The binder described here covers a helical face of its target and reaches onto the neighbouring strands and loops, a surface that mixes charged side chains with hydrophobic ones. The target is a stress responsive alpha/beta barrel protein from Actinomycetes, possibly a single domain of it, and the binder is a 122-residue nanobody (VHH). All structures and binding effects below are predicted by computation, and none has been measured.

Target sequence: MAVRHVFVWRVASGSSQEKIVGILNELPGKLPVIKGWSVGSHQGDTGENGAPWDGALITDFDSWTDLDRYSNDPFHLEVVEKLLPMFADRAVVDFEIGDL

Starting nanobody sequence: QVQLVESGGGSVQAGGSLRLSCAASGSIPRLANMGWYRQAPGKQRELVAAIFSDGYTKYADFVKGRFTISRDNAKNTVYLQMNSLKPEDTAVYYCKAQEKVGDPFRPGEAYWGQGTQVTVSS

In silico complex, binder last:
Amino acid sequence: MAVRHVFVWRVASGSSQEKIVGILNELPGKLPVIKGWSVGSHQGDTGENGAPWDGALITDFDSWTDLDRYSNDPFHLEVVEKLLPMFADRAVVDFEIGDL
Amino acid sequence: QVQLVESGGGSVQAGGSLRLSCAASGSIPRLANMGWYRQAPGKQRELVAAIFSDGYTKYADFVKGRFTISRDNAKNTVYLQMNSLKPEDTAVYYCKAQEKVGDPFRPGEAYWGQGTQVTVSS
């Protein structure tokens, strides 16, 4: 069962969104478990659904097991250690693709 | 908390073999993986190999084919069989245990051993 991991963040004061996105983009080349990858900065208008998040990452995996291997991969953890102080806030949604 | 003790290091001639062991003891949390890192003088610590709780293994490009990581769950011990050793493999080898806590952007604690010296002579 394929899984979609949706991650959104707000940028911490004094940090750079360009650096965050650049560091995130190091992941797909090193982690073949990643089967889908989409990352971007917010570009829309401020809407009525509260303050927008600054960026989003969508990663797709073939299974929950592969998501778990991604989360705990030594290289992924190195990237997370660099990124965590650059986030002011984060949110996650994980779900199976194709199930309704 | 969790204690990691490495053993099996030493001196060997180029082309030789060594087997490193890392025993975990104390209050062992749920682990995502255990693995080996090495640090040569003047260099940064680098991944050598990791073994995940489900048996999945990962190797650094430079050691693929020469080293094998394995685990004995009954003894809470991880091994690194090092074959065809080269002088470039000379380093302090550290055991690492990674706690499993959550999702991709909330990693658990990492625990490190004290290191064991491996020296490979020409």

Numbering is sequential along each chain and follows no antibody scheme. Every mutation is in the nanobody. Each mutant is built on and compared with the reference, meaning the best design up to that point, initially the starting sequence.

P104A replaces a CDR3 proline that lies against target His5, Tyr70 and Ser71 and forms a backbone hydrogen bond with target His76. All told, the P104A mutant is predicted to bind more weakly. Alanine still touches Tyr70 and Ser71 but loses both histidines, and the adjacent nanobody Phe105 trades target Leu57 for Phe87 and Arg90. Removing the proline ring may let the loop settle less favourably in this sequence.

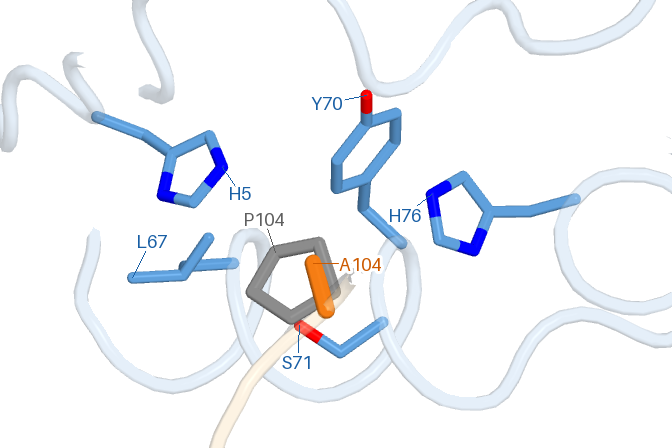
P104A beside target His5, Leu67, Tyr70, Ser71 and His76, with the old side chain in gray, the new one in orange and target residues in blue. These views use one predicted model apiece and draw its polar contacts as dashes; the description keeps to bonds found in a majority of the models.

Y56L exchanges a CDR2 tyrosine that rests on target Arg69. The mutant loses predicted affinity. Leucine keeps the Arg69 contact, although the backbone hydrogen bond from nanobody Pro104 to target His76 disappears. An aromatic face can stack on an arginine's flat guanidinium group, so a branched aliphatic chain is probably the poorer partner.

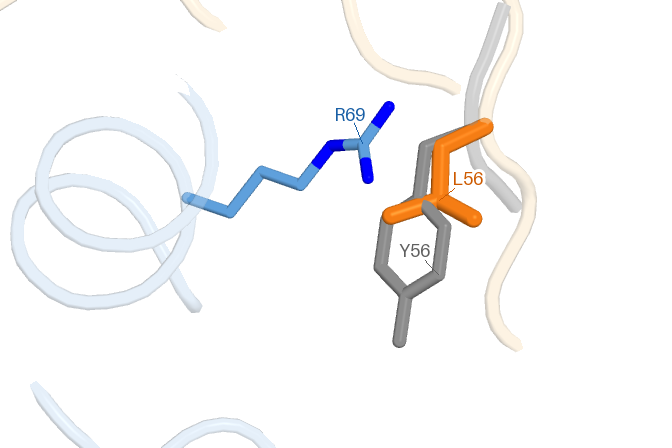
Y56L and target Arg69.

K58A+F105G removes two side chains. Lys58 in CDR2 forms a salt bridge with target Asp73, and Phe105 in CDR3 nestles among target Phe7, Leu24, Leu57 and Val80. With both mutations in place, computed binding is far weaker than for the reference. The mutant has no reliable docked position. Losing a charge pair and emptying a hydrophobic pocket could each be costly, and their shares cannot be separated.

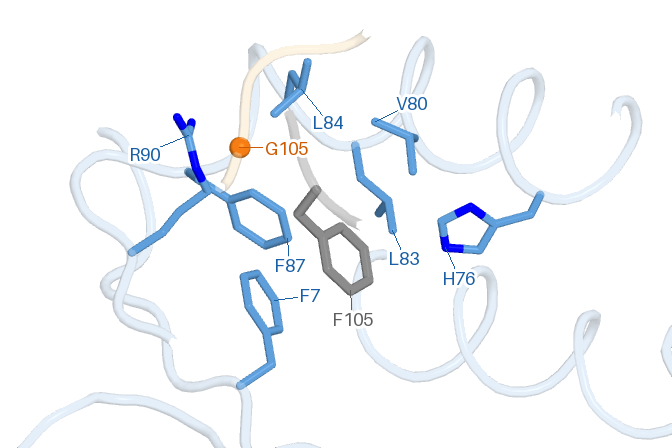
F105G, laid onto the earlier design's pose, with target Phe7, His76, Val80, Leu83, Leu84, Phe87 and Arg90.

Y56F+Q98I takes the hydroxyl off the tyrosine beside target Arg69 and replaces CDR3 Gln98, which touches target Leu77. This mutant is likely a much looser binder than the reference. Its placement on the target is too uncertain to assign contacts. Either the hydroxyl matters or a beta-branched residue fits badly at position 98, and both may be true.

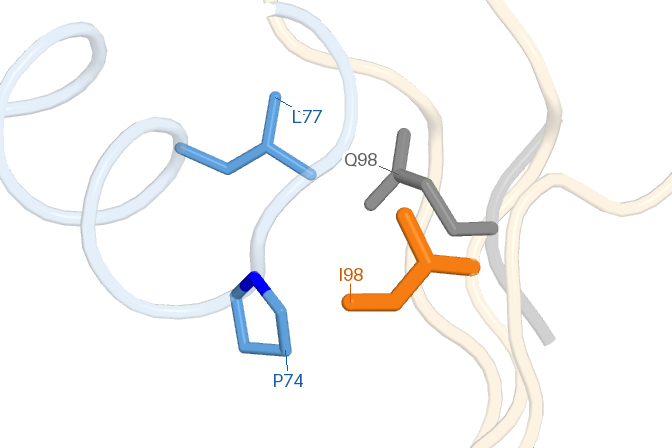
Q98I near target Pro74 and Leu77.

Y56Q+Q98V alters the same partners of target Arg69 and Leu77, this time to an amide and a small branched side chain. The binder is expected to bind much less tightly. Again no dependable complex emerges. The loss of the ring at 56 and the branching at 98 are both plausible causes, but neither is isolated here.

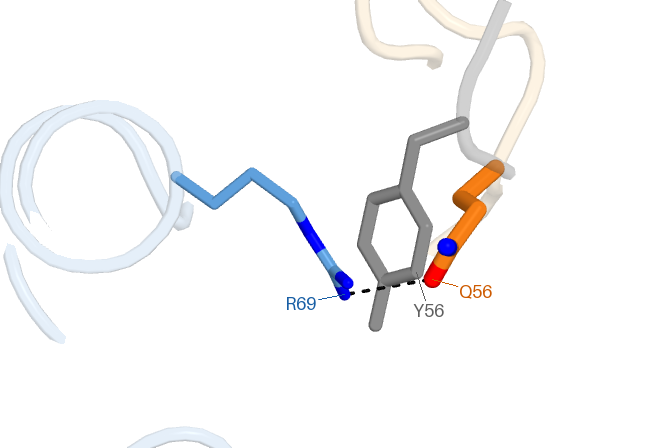
Y56Q and target Arg69.

Q98R puts a longer, positively charged side chain in place of the glutamine that touches target Leu77. In the predictions, the change helps. Arginine retains Leu77 and adds a salt bridge to target Glu81. Elsewhere, nanobody Tyr37 gains a hydrogen bond to target Glu78, and nanobody Asn33 and Ala50 meet target Pro74, while nanobody Pro104 draws away from target His5, Tyr70 and Ser71. Arginine probably suits the site because its aliphatic stem can lie on the leucine while its tip reaches the acid. This mutant becomes the reference.

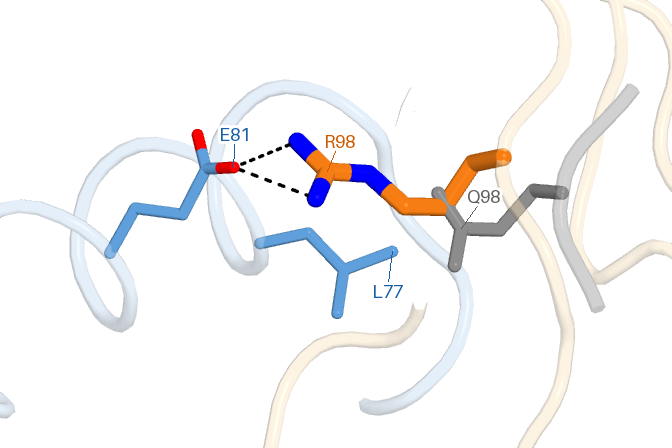
Q98R with target Leu77 and Glu81.

F105W enlarges the aromatic residue in CDR3. In the current reference, Phe105 is modelled against target Val92, with a backbone hydrogen bond to target Arg90. Overall, the mutant is predicted to bind more strongly. Tryptophan keeps that bond, contacts target Phe7, Leu24, Leu57, His76, Val80 and Arg90, and hydrogen bonds to target His5. The backbone bond between nanobody Pro104 and target His76 is also gained. The indole appears to fill the pocket more completely while offering an NH group that phenylalanine lacks. F105W is carried forward with Q98R.

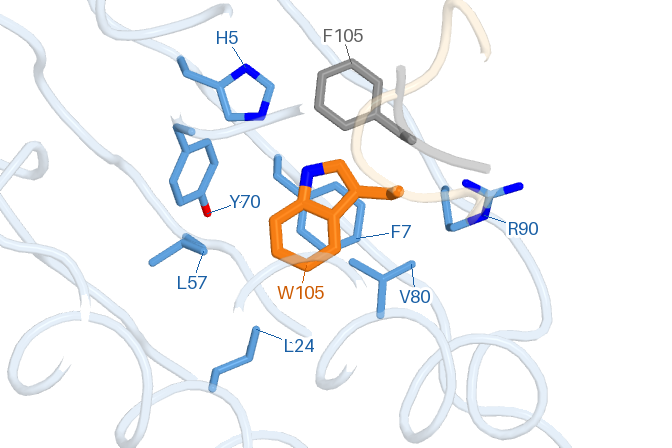
F105W among target His5, Phe7, Leu24, Leu57, Tyr70, Val80 and Arg90.

K100L replaces a CDR3 lysine that pairs with target Asp68 and hydrogen bonds to target Asn72. The mutant suffers a large loss of computed affinity. No well-defined pose remains to inspect. Leucine can make neither interaction, and its bulky nonpolar end may sit poorly against these polar groups.

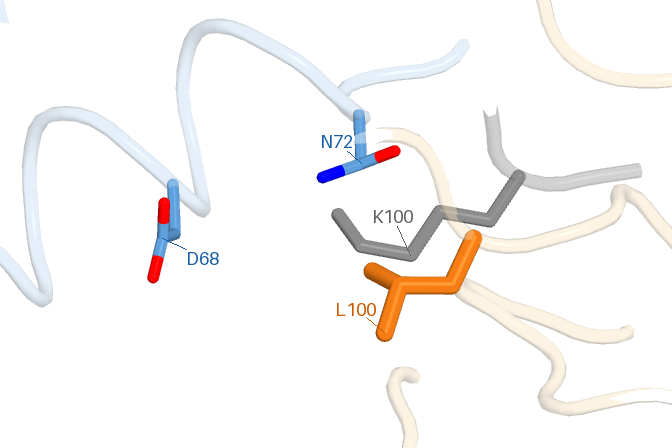
K100L beside target Asp68 and Asn72.

A32T adds a hydroxyl and a methyl group to a CDR1 alanine that touches target Asn72. With A32T in place, predicted binding is far weaker than for the reference. The nanobody cannot be placed with confidence, so contacts do not explain the drop. There may be too little room for a beta-branched side chain, either against the target or among the nanobody's own loops.

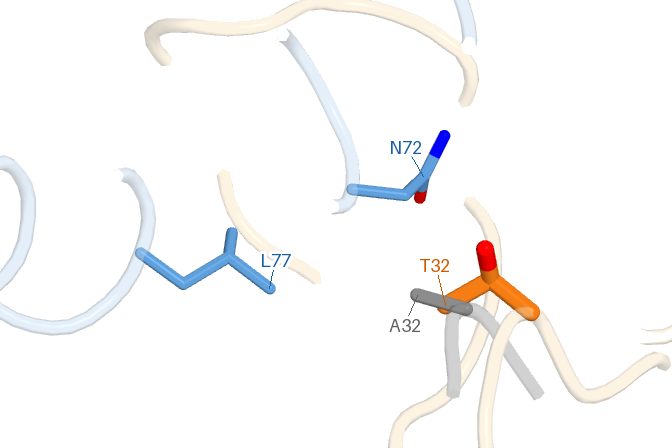
A32T near target Asn72 and Leu77.

F52T+K100H changes CDR2 Phe52, which spreads over target Arg69, Asn72, Asp73 and Pro74, together with the lysine that engages target Asp68 and Asn72. The mutant is likely much looser than the reference. Threonine only grazes Pro74, while histidine hydrogen bonds to Asp68 and Asn72 without forming a salt bridge. Nanobody Tyr56 loses its packing on target Arg69, and nanobody Asp103 its bridge to target Arg90. New contacts with target Lys30, Phe75 and Glu78 suggest a shifted binder, although the shift cannot be assigned to one mutation.

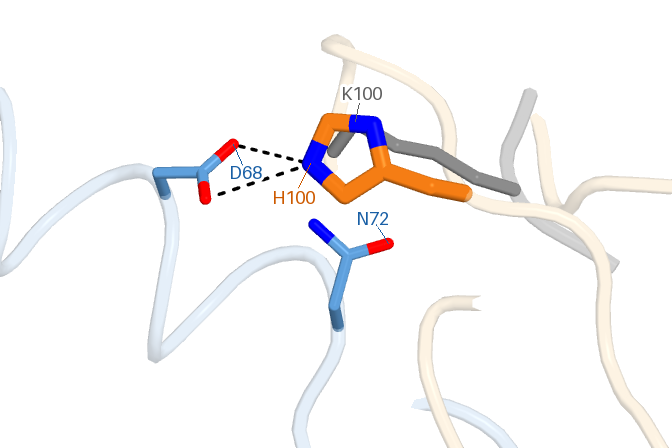
K100H with target Asp68 and Asn72.

D103Y replaces the CDR3 aspartate that forms a salt bridge with target Arg90. The binder is expected to bind less tightly. Tyrosine finds no lasting partner, nanobody Trp105 loses target His5 and Phe7, and the backbone bond from nanobody Pro104 to target His76 breaks. A new salt bridge between nanobody Lys96 and target Glu78 does not compensate. The aspartate may help to seat the neighbouring tryptophan.

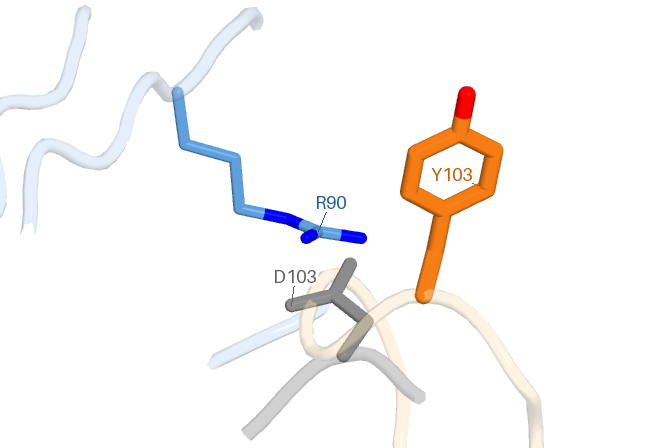
D103Y and target Arg90.

P29F+V101T changes Pro29 in CDR1 and Val101 in CDR3, neither of which has a steady contact with the target. The pair seems to help predicted binding. Phe29 also makes no consistent contact, whereas Thr101 touches target Ser71 and forms a backbone hydrogen bond with target Asn72. Nanobody Pro104 gains target Tyr70 and His76, and nanobody Leu47 gains target Pro74, while nanobody Ala32 and Asn33 release Asn72. Threonine resembles valine in shape and may suit this polar patch better, but an indirect effect of Phe29 cannot be excluded. Both mutations enter the reference.

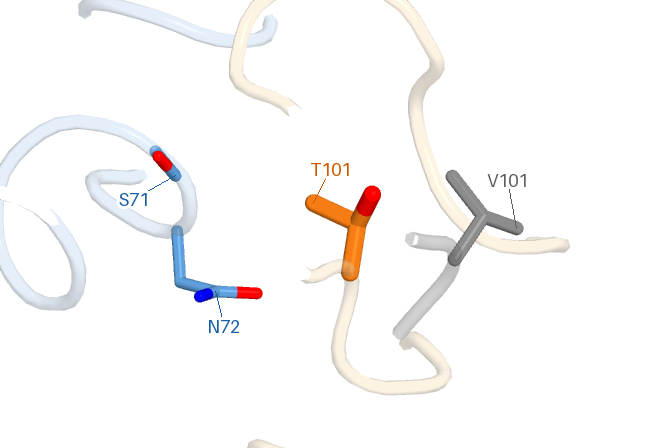
V101T beside target Ser71 and Asn72.

W105L replaces the tryptophan that hydrogen bonds to target His5 and sits among target Phe7, Leu24, Leu57, His76 and Val80. On balance, the mutant is predicted to bind far more weakly. It yields no trustworthy pose. Leucine is hydrophobic but smaller, and it presumably leaves the pocket underfilled and His5 without its partner.

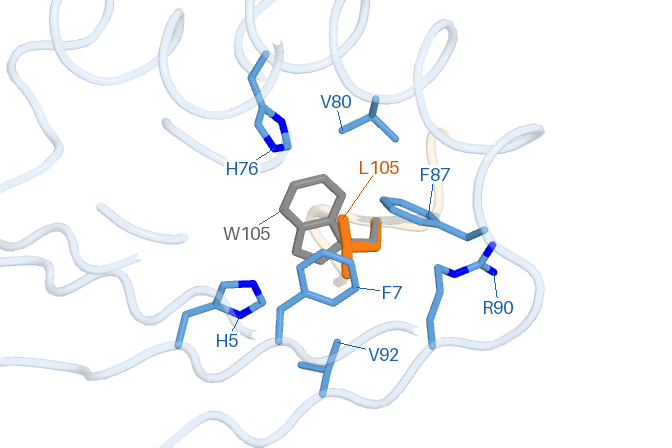
W105L among target His5, Phe7, His76, Val80, Phe87, Arg90 and Val92.

F52W+R98S enlarges the phenylalanine now lying on target Arg69 and Asn72, and shortens the arginine that spans target Leu77 and Glu81. Modelled affinity falls steeply. Trp52 contacts target Arg69, Asp73 and Pro74, but Ser98 holds on to nothing. Nanobody Ala32 and Asn33 return to target Asn72, while nanobody Pro104 and Trp105 lose target His76. The missing Glu81 salt bridge is a likely contributor, given the earlier result for Q98R, though the larger ring could also displace the binder.

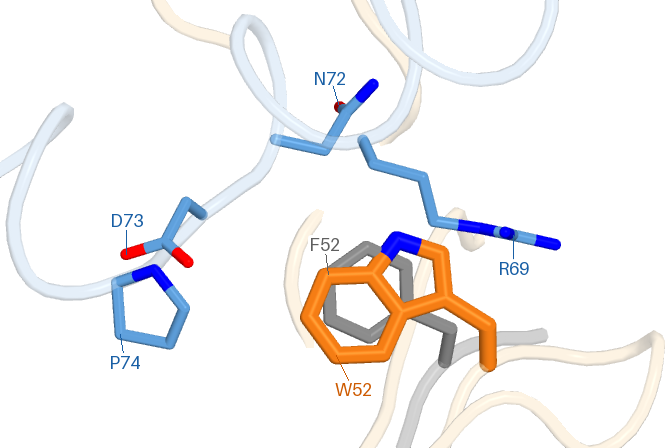
F52W with target Arg69, Asn72, Asp73 and Pro74.

K100P substitutes proline for Lys100, which in the present reference only brushes target Asp68 and Asn72. With K100P in place, predicted binding is about the same, and the reference is retained. Proline keeps a faint contact with Asn72. The contrast with K100L may arise because the lysine now has little interaction to lose, or because compact proline fits where leucine does not.

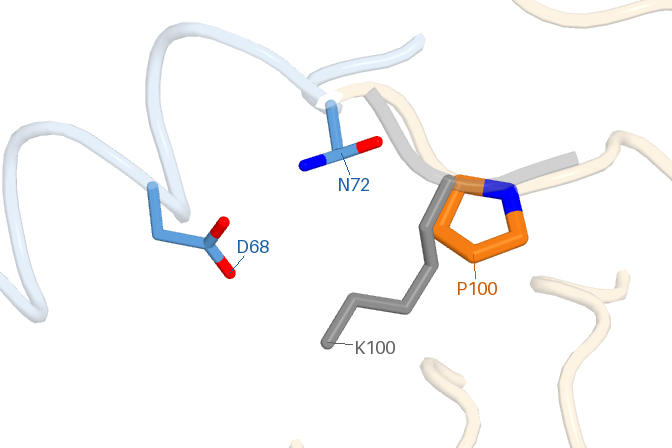
K100P near target Asp68 and Asn72.

P104V+W105I places beta-branched residues side by side in CDR3. Pro104 touches target His5, Tyr70, Ser71 and His76, with a backbone hydrogen bond to the last, and Trp105 occupies the pocket beside target His5 and Phe7. This mutant is likely far looser than the reference. Its binding mode is unresolved. As W105L alone is so damaging in the predictions, losing the indole could be sufficient, which leaves the effect of valine unknown.

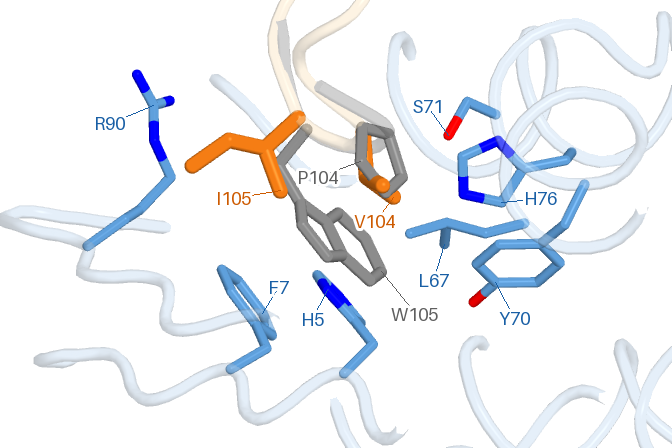
P104V and W105I with target His5, Phe7, Leu67, Tyr70, Ser71, His76 and Arg90.

K100R+P104A changes the lysine that skims target Asp68 and Asn72, along with the proline that meets target His5, Tyr70, Ser71 and His76. The binder is expected to bind more tightly. Arg100 forms a salt bridge with Asp68, and Ala104 retains Tyr70, Ser71 and the backbone bond to His76. Alanine lost that bond in the starting sequence, where it was unfavourable alone, so its effect may depend on its neighbours. The firmer charge pair is a plausible source of the gain, but K100R is not tested separately. Both mutations are carried forward.

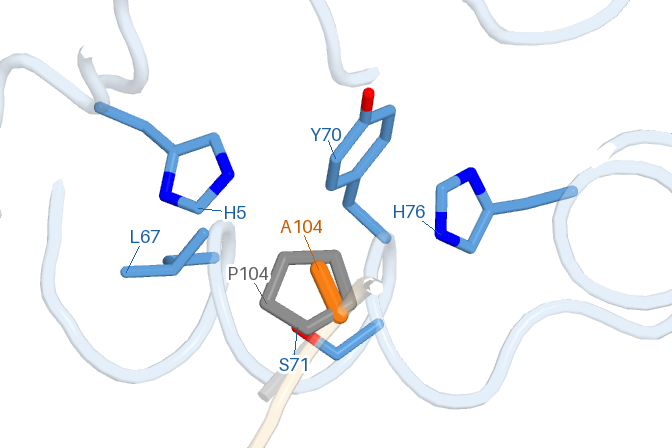
P104A beside target His5, Leu67, Tyr70, Ser71 and His76.

W105V shrinks the tryptophan, which here contacts target Phe7, Leu24, Leu57, His76, Val80 and Phe87 and hydrogen bonds to target His5 and, through the backbone, Arg90. The change appears to hurt predicted binding severely. No convincing complex is obtained. Valine is probably too short to reach across the pocket, consistent with the other nonaromatic residues tried here.

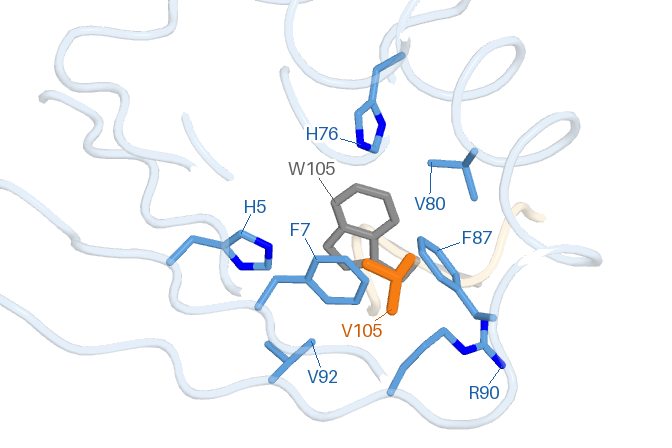
W105V among target His5, Phe7, His76, Val80, Phe87, Arg90 and Val92.

The best design overall is P29F+Q98R+K100R+V101T+P104A+F105W. It is predicted to bind far better than the starting nanobody, and its interface is modelled with confidence.

Final nanobody sequence: QVQLVESGGGSVQAGGSLRLSCAASGSIFRLANMGWYRQAPGKQRELVAAIFSDGYTKYADFVKGRFTISRDNAKNTVYLQMNSLKPEDTAVYYCKARERTGDAWRPGEAYWGQGTQVTVSS

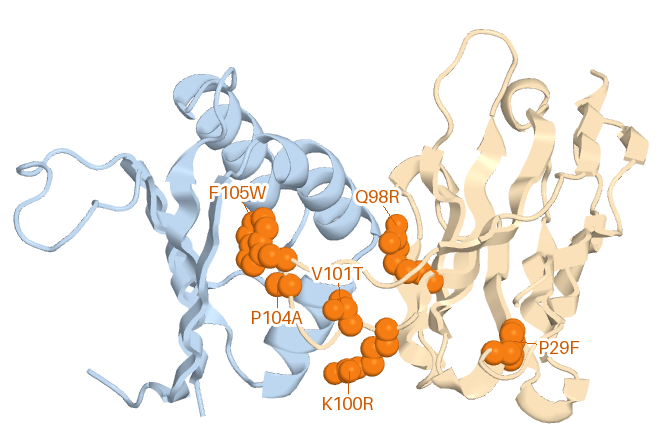
The whole final complex, with the target in pale blue, the binder in pale orange and side chains that differ from the start as orange spheres.

Taken together, the predictions favor a large aromatic residue at nanobody position 105, ideally tryptophan, to fill the pocket formed by target Phe7, Leu24, Leu57, His76, Val80 and Phe87 and to hydrogen bond with target His5. They also favor long basic side chains facing the target's acids, with nanobody Arg98 on Glu81, Arg100 on Asp68 and Lys58 on Asp73, although only Arg98 is supported by a single mutation that introduces it. Target Arg69 is met by nanobody Phe52, Tyr56 and Asp54, and no mutant altering either ring is predicted to improve on them. Aspartate is preferred to tyrosine at nanobody position 103. Nanobody Thr101 and Ala104 supply backbone hydrogen bonds to target Asn72 and His76, while nanobody Leu47 covers target Pro74 and nanobody Pro107 covers target Leu77, Val80 and Leu84.

The predictions argue against small or aliphatic residues at nanobody position 105, leucine at 56 or 100, and threonine for the alanine at 32. Short or branched residues at 98 also fare badly, though only ever in double mutants. Nanobody Arg106 remains close to the like charge of target Arg90, a possible repulsion that no mutant tests.